The target is a GIY-YIG nuclease family protein from Gammaproteobacteria.

Target sequence: MPYFVYQITEPRQLELLQQFDSYKQARELARGKRAELGVNSAIQVRMIFARNNAEAEKLLSTPREERYIDEG

Starting minibinder sequence: HRRRRILRRILRRIRRSIRRFRRRVRAAEGQLSPLELSVAMTLLHGAELGLSADEVDLPDEDIDIARRVARRLL

Folding the sequences together gives this model.
Amino acid sequence: MPYFVYQITEPRQLELLQQFDSYKQARELARGKRAELGVNSAIQVRMIFARNNAEAEKLLSTPREERYIDEG
Amino acid sequence: HRRRRILRRILRRIRRSIRRFRRRVRAAEGQLSPLELSVAMTLLHGAELGLSADEVDLPDEDIDIARRVARRLL
């Protein structure tokens, strides 16, 4: 079951870099990409396990936890 | 911080029997939310590699989910 590595740029653009069946390989790519981008980069690199690409993007786009409400 | 201490305890409990945790994750797969499963798999694979709480690629915002996973599966 795969791990997805995404690059996230402003304004909130998700770009799939690669998917892996291996946590180790996904982690290595994510860490390598963060090193390439540097400590002050506005670009985030996220690694996440999901059943498929659509689910991965949903998880990355969804607020964590119980918020009181969606702020309107 | 407090969240990383919580994660350390969870990983230690998982390391007592990674095979048991793997089995329980697989058995609960259809019952866990997608986010809960994602966190559970990250914990499992991090534990299999022997990673510390600081080395597991799990953002602080998901540690509360890790607590929920541990409560259900450990």
């Amino acid at each position: 079951m795969p791990y997805f590595v995404y690059q996230i740029t402003e304004p909130r653009q998700l770009e799939l870099l690669q998917q892996f069946d291996s946590y180790k390989q996904a982690r290595e790519l994510a860490r390598g990409k963060r090193a390439e981008l540097g400590v002050n980069s506005a670009i985030q690199v996220r690694m996440i396990f999901a059943r498929n690409n659509a689910e991965a993007e949903k998880l990355l786009s969804t607020p964590r936890e119980e918020r009181y409400i969606d702020e309107g | 911080h407090r969240r990383r201490r919580i994660l350390r305890r969870i990983l230690r409990r998982i390391r007592r029997s990674i095979r048991r945790f793997r089995r329980r994750v697989r058995a609960a797969e259809g019952q866990l939310s997608p986010l809960e499963l994602s966190v559970a798999m990250t914990l499992l694979h991090g534990a299999e590699l022997g990673l510390s709480a600081d080395e597991v690629d799990l953002p602080d915002e998901d540690i509360d989910i890790a607590r929920r996973v541990a409560r259900r599966l450990l």

All structures and outcomes described here are computed predictions, and none has been checked by experiment.

## Step 1: M41L and E61R

Binder Met41, in helix 3, lies against target Phe49 and makes a backbone hydrogen bond to target Tyr3. Binder Glu61, in helix 4, forms a salt bridge with target Arg64. With M41L and E61R, computed binding goes down sharply.

The binder no longer has a reliably predicted position on the target. Repulsion between the arginines and a poor fit of branched leucine are both plausible, but their effects cannot be separated.

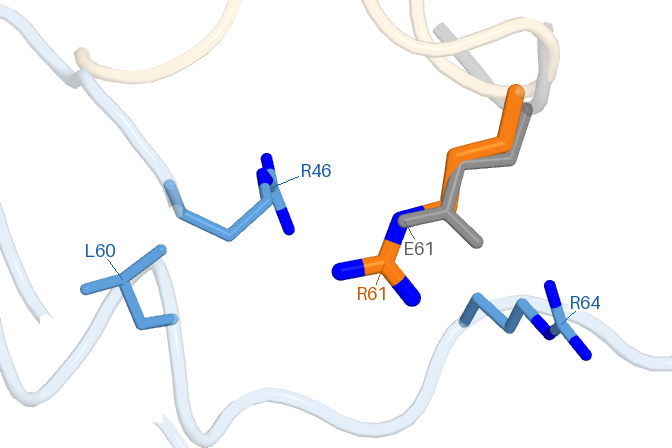
E61R near target Arg46, Leu60 and Arg64, with the old side chain gray, the new one orange and target residues blue. Only one of the repeated predictions is pictured each time, with dashes for its possible hydrogen bonds; the discussion ignores those that don't recur across predictions.

## Step 2: L35A

Binder Leu35, in helix 3, rests on target Leu59 and Arg64. L35A leaves predicted affinity essentially unchanged, and the starting design remains the current lead.

Alanine only grazes Leu59, which suggests that the larger side chain's packing contributes little overall.

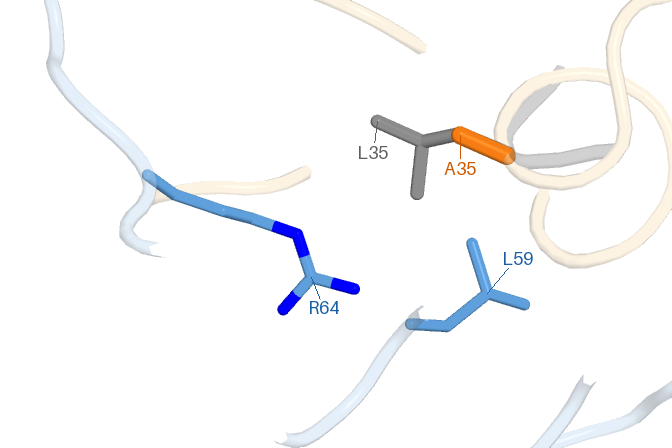
L35A beside target Leu59 and Arg64.

## Step 3: E29Q and S38N

Binder Glu29, in helix 2, lightly contacts target Met1 and Arg51. Binder Ser38, in helix 3, sits against target Phe49 and hydrogen-bonds to its backbone. Combining E29Q with S38N is disfavored by the calculation.

Asn38 keeps the hydrogen bond but loses the packing, while Gln29 brushes only Met1. Asparagine may be too large for this site, although removing a negative charge near Arg51 could also matter.

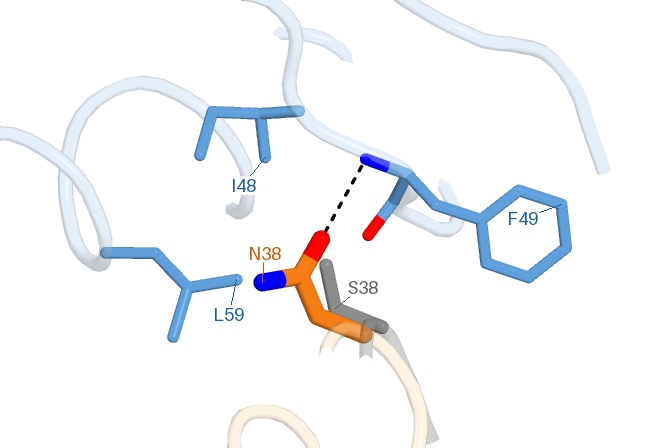
S38N with target Ile48, Phe49 and Leu59.

## Step 4: L37M

Binder Leu37, in helix 3, packs against target Phe49. Computed binding holds steady with L37M, which is not retained.

Methionine makes only marginal contact with Phe49, so this position appears to tolerate a looser hydrophobic fit.

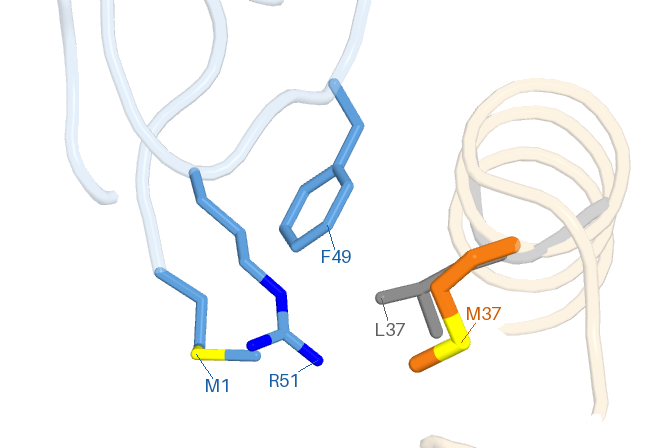
L37M near target Met1, Phe49 and Arg51.

## Step 5: S38E and T42V

In binder helix 3, Ser38 hydrogen-bonds to the backbone of target Phe49, and Thr42 just reaches target Tyr3 and Tyr23. S38E and T42V together give a large predicted loss.

No dependable binding arrangement emerges. A long, charged glutamate probably fits poorly where serine approaches the target strand, though loss of the threonine hydroxyl may contribute.

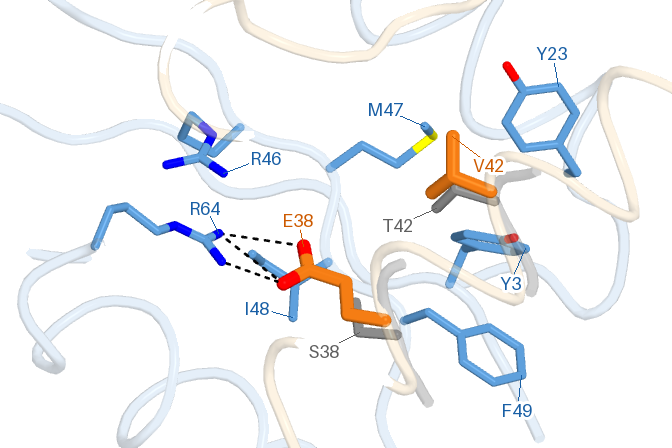
S38E and T42V with target residues including Tyr3, Tyr23 and Phe49.

## Step 6: R68W

Binder Arg68, in helix 4, has only a glancing contact with target Glu66. With R68W, predicted affinity increases, and this design becomes the current lead.

The tryptophan packs against target Tyr68. Binder Glu36 also gains a salt bridge to target Arg67, along with a hydrogen bond and packing with Tyr68. The broad aromatic ring likely helps seat this target helix against the binder, extending the interface.

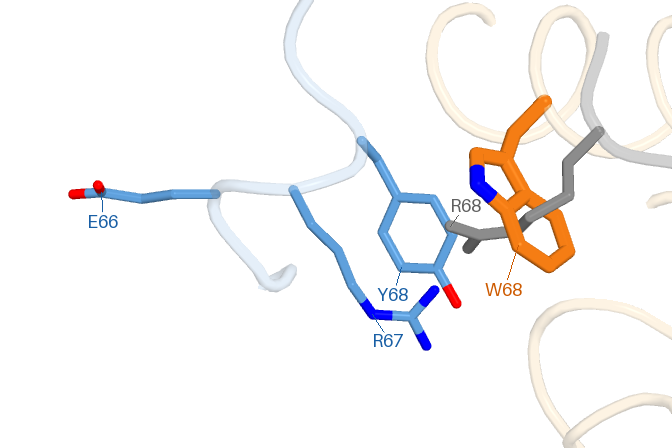
R68W beside target Glu66, Arg67 and Tyr68.

## Step 7: D57Y and D62E

Asp57, in a binder loop, has a salt bridge to target Arg34, a backbone hydrogen bond to target Tyr23 and packing with target Met47. Binder Asp62, in helix 4, pairs with target Arg46 and Arg64. D57Y with D62E is computed to be unfavorable.

Tyr57 lies along target Arg27, Ala30, Arg31, Arg34 and Met47 without the former polar bonds, and Glu62 retains only the Arg46 bridge. Target Arg64 pairs with binder Asp64 instead, and binder Leu35 loses its packing. Either larger side chain may shift the binder out of its preferred position.

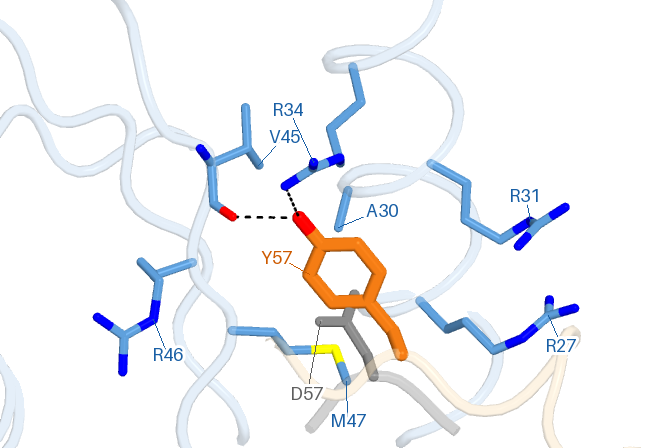
D57Y with target residues including Arg27, Ala30, Arg31, Arg34 and Met47.

## Step 8: L35A and I65V

Binder Leu35 contacts target Leu59 and Arg64, while binder Ile65, in helix 4, contacts target Arg64 and Tyr68. L35A and I65V produce a predicted gain, and both join R68W in the current lead.

Val65 keeps both partners, whereas Ala35 touches its own only lightly. Binder Glu29 gains a backbone hydrogen bond to target Arg51, binder Ser33 bonds to target Tyr68, and binder Pro34 reaches target Leu59, although some contacts elsewhere lapse. Smaller side chains may let the helices settle more favorably. L35A was neutral in step 2, but that design lacked Trp68, so neither substitution can be credited alone.

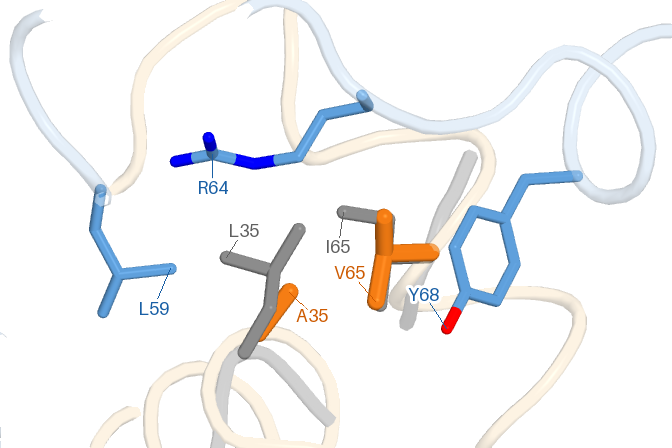
I65V and L35A near target Leu59, Arg64 and Tyr68.

## Step 9: D62S

In the current lead, binder Asp62 forms a salt bridge with target Arg64. Predicted affinity decreases steeply with D62S.

Serine makes no persistent target contact. Binder Glu61 also loses its bridge to Arg64, binder Val65 its packing there, and binder Pro59 its packing with target Arg46. The aspartate's negative charge therefore seems to anchor this whole stretch of the binder.

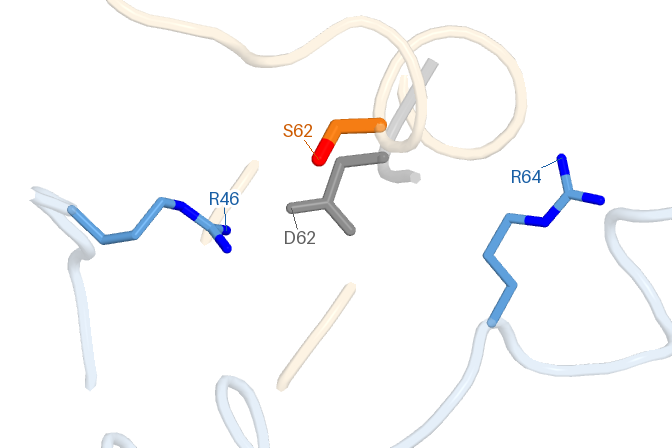
D62S with target Arg46 and Arg64.

## Step 10: T42R and L49T

Binder Thr42 skims target Tyr3 and Tyr23, and binder Leu49, further along helix 3, rests on target Tyr23 and Lys24. The pair T42R and L49T is strongly disfavored by the calculation.

Arg42 places a positive charge close to target Arg46, and Thr49 scarcely reaches Tyr23. Contacts with target Arg51 and Ile69 are also lost. Charge repulsion is a likely cause, although this step does not isolate it.

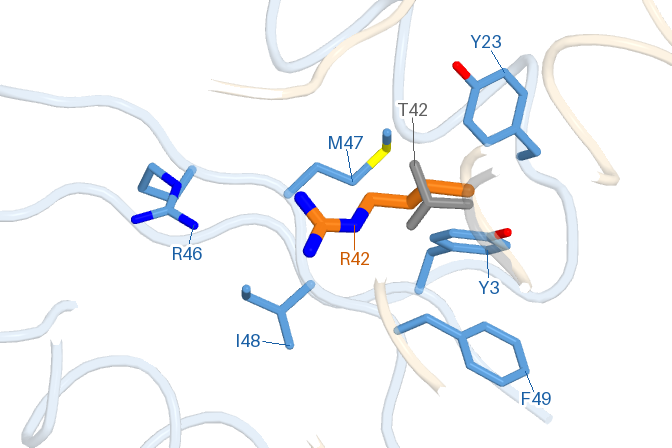
T42R with target residues including Tyr3, Tyr23 and Arg46.

## Step 11: L37E and S38E

Binder Leu37 now lies against target Phe49 and Arg51, next to the hydrogen bond from binder Ser38 to the Phe49 backbone. With L37E and S38E, computed binding goes far down.

Glu37 contacts target Met1 instead. Glu38 packs against target Ile48, Phe49 and Leu59 without the hydrogen bond, and binder Pro34 loses its packing. Adjacent carboxylates probably suit this largely hydrophobic patch poorly, since burying them costs their interactions with water.

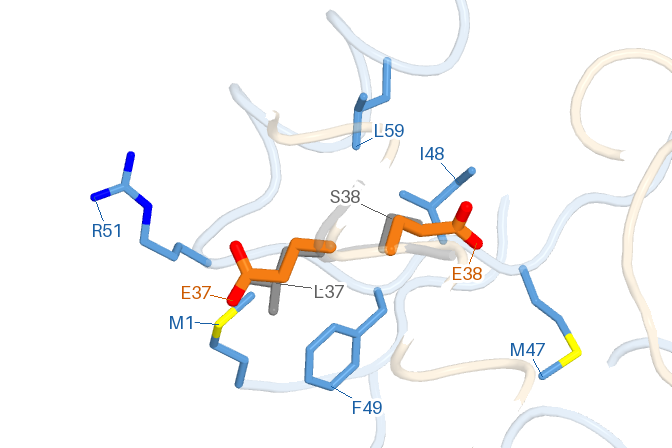
S38E and L37E with target residues including Met1, Ile48, Phe49 and Leu59.

## Step 12: P34R and E36V

In binder helix 3, Pro34 sits on target Glu55 and Leu59, while Glu36 pairs with target Arg67 and hydrogen-bonds to target Tyr68. P34R with E36V gives a predicted loss.

Arg34 forms a salt bridge with Glu55 but also approaches the like charge of target Arg51. Val36 keeps only faint contact with Arg67, and binder Ser33 loses its bond to Tyr68. The new bridge apparently cannot offset the repulsion, the lost polar network, or both.

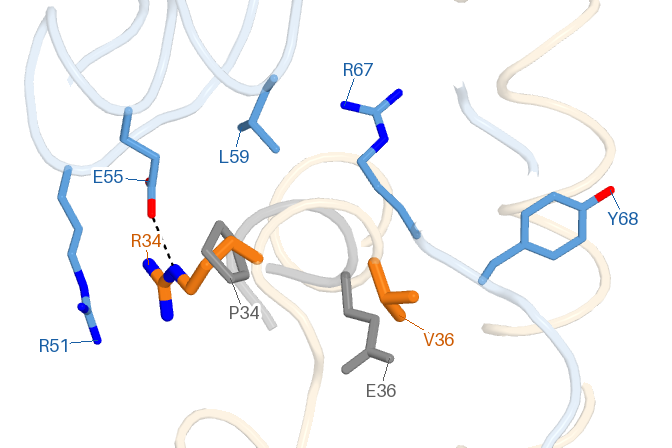
P34R and E36V near target Arg51, Glu55, Leu59, Arg67 and Tyr68.

## Step 13: H1N and P59A

Binder His1 has no lasting contact with the target, and Pro59, in a binder loop, packs against target Arg46. Computed binding goes up with H1N and P59A, and both substitutions enter the current lead.

Asn1 remains unengaged and Ala59 keeps the Arg46 contact. Binder Ser38 and Glu61 regain packing with target Phe49 and Arg64, respectively. Removing the rigid proline may let the loop relax, but an effect of H1N cannot be excluded.

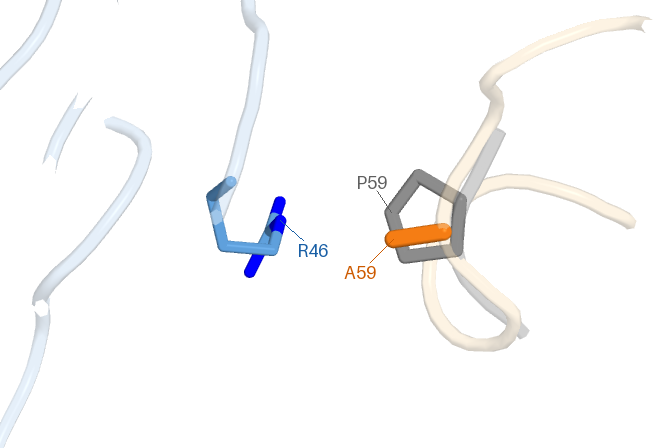
P59A beside target Arg46.

## Step 14: L49D

Binder Leu49 lies against target Tyr23 and Lys24. L49D is computed to be roughly neutral and is not carried forward.

Aspartate touches both residues only lightly, suggesting that hydrophobic packing here is dispensable.

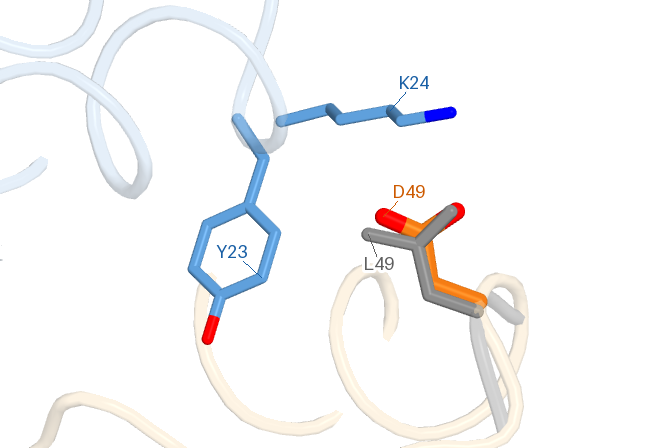
L49D with target Tyr23 and Lys24.

## Step 15: L49D and D57G

Binder Leu49 contacts target Tyr23 and Lys24, and binder Asp57 engages target Tyr23, Arg34 and Met47. L49D with D57G leaves predicted affinity about the same, so the current lead stands.

Asp49 packs against Tyr23. Gly57 loses the Arg34 salt bridge and only brushes Tyr23 and Met47, but binder Val56 gains a backbone hydrogen bond to Tyr23. The loop may compensate through its main chain, so losing that bridge is unlikely to explain step 7 by itself.

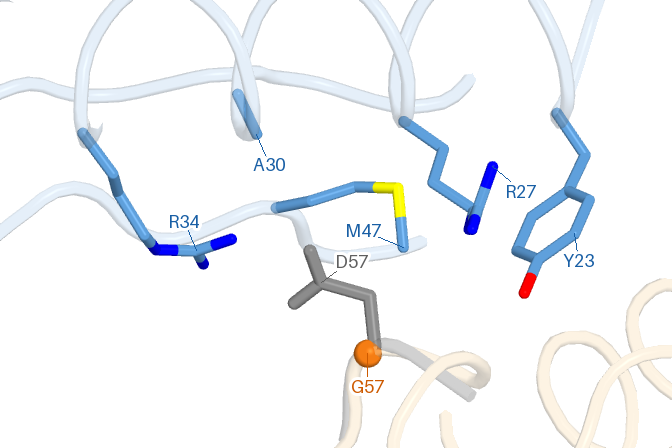
D57G near target Tyr23, Arg27, Ala30, Arg34 and Met47.

## Step 16: I18S

Binder Ile18, in helix 2, makes no stable contact with the target. I18S brings no appreciable change in computed binding and is not retained.

Serine is likewise away from the interface, which probably explains the result.

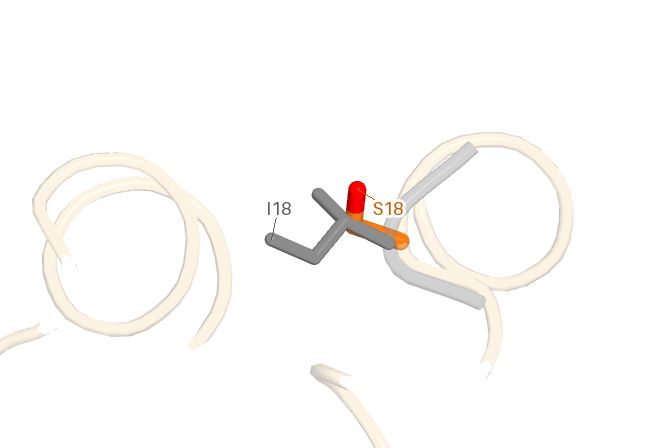
I18S, with no target residue close enough to be drawn.

## Final design and predicted preferences

The best design is that of step 13, carrying H1N, L35A, P59A, I65V and R68W. It shows a large predicted gain over the start and has a confidently modelled interface.

Final sequence: NRRRRILRRILRRIRRSIRRFRRRVRAAEGQLSPAELSVAMTLLHGAELGLSADEVDLADEDIDVARWVARRLL

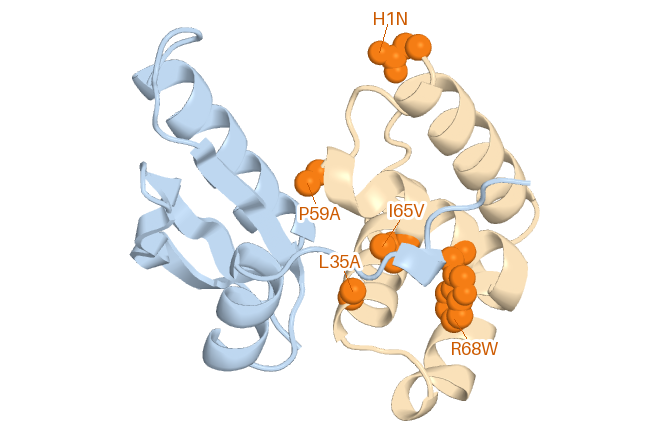
The final complex, with the target pale blue, the binder pale orange and side chains that differ from the start as orange spheres.

The predictions favor acidic binder residues facing target Arg46 and Arg64, most clearly Asp62, accompanied by Glu61. They also favor tryptophan at binder position 68 against target Tyr68, supported by polar contacts from binder Ser33 and Glu36.

Around target Phe49, the preferred binder has a small hydrogen-bonding serine at 38 and hydrophobic residues at 37 and 41. Binder Pro34 packs nearby, and binder His45, never varied, bonds to target Tyr3. Small side chains at binder positions 35, 59 and 65 are favored in the combinations tried, while 18 and 49 tolerate change and 57 accepts glycine.

The calculations argue against removing the charge at binder position 62. On evidence from paired substitutions only, they also disfavor larger residues at 38, glutamate at 37, valine at 36, added bulk at 57 and 62, and arginines at 34, 42 or 61, close to the target's own arginines.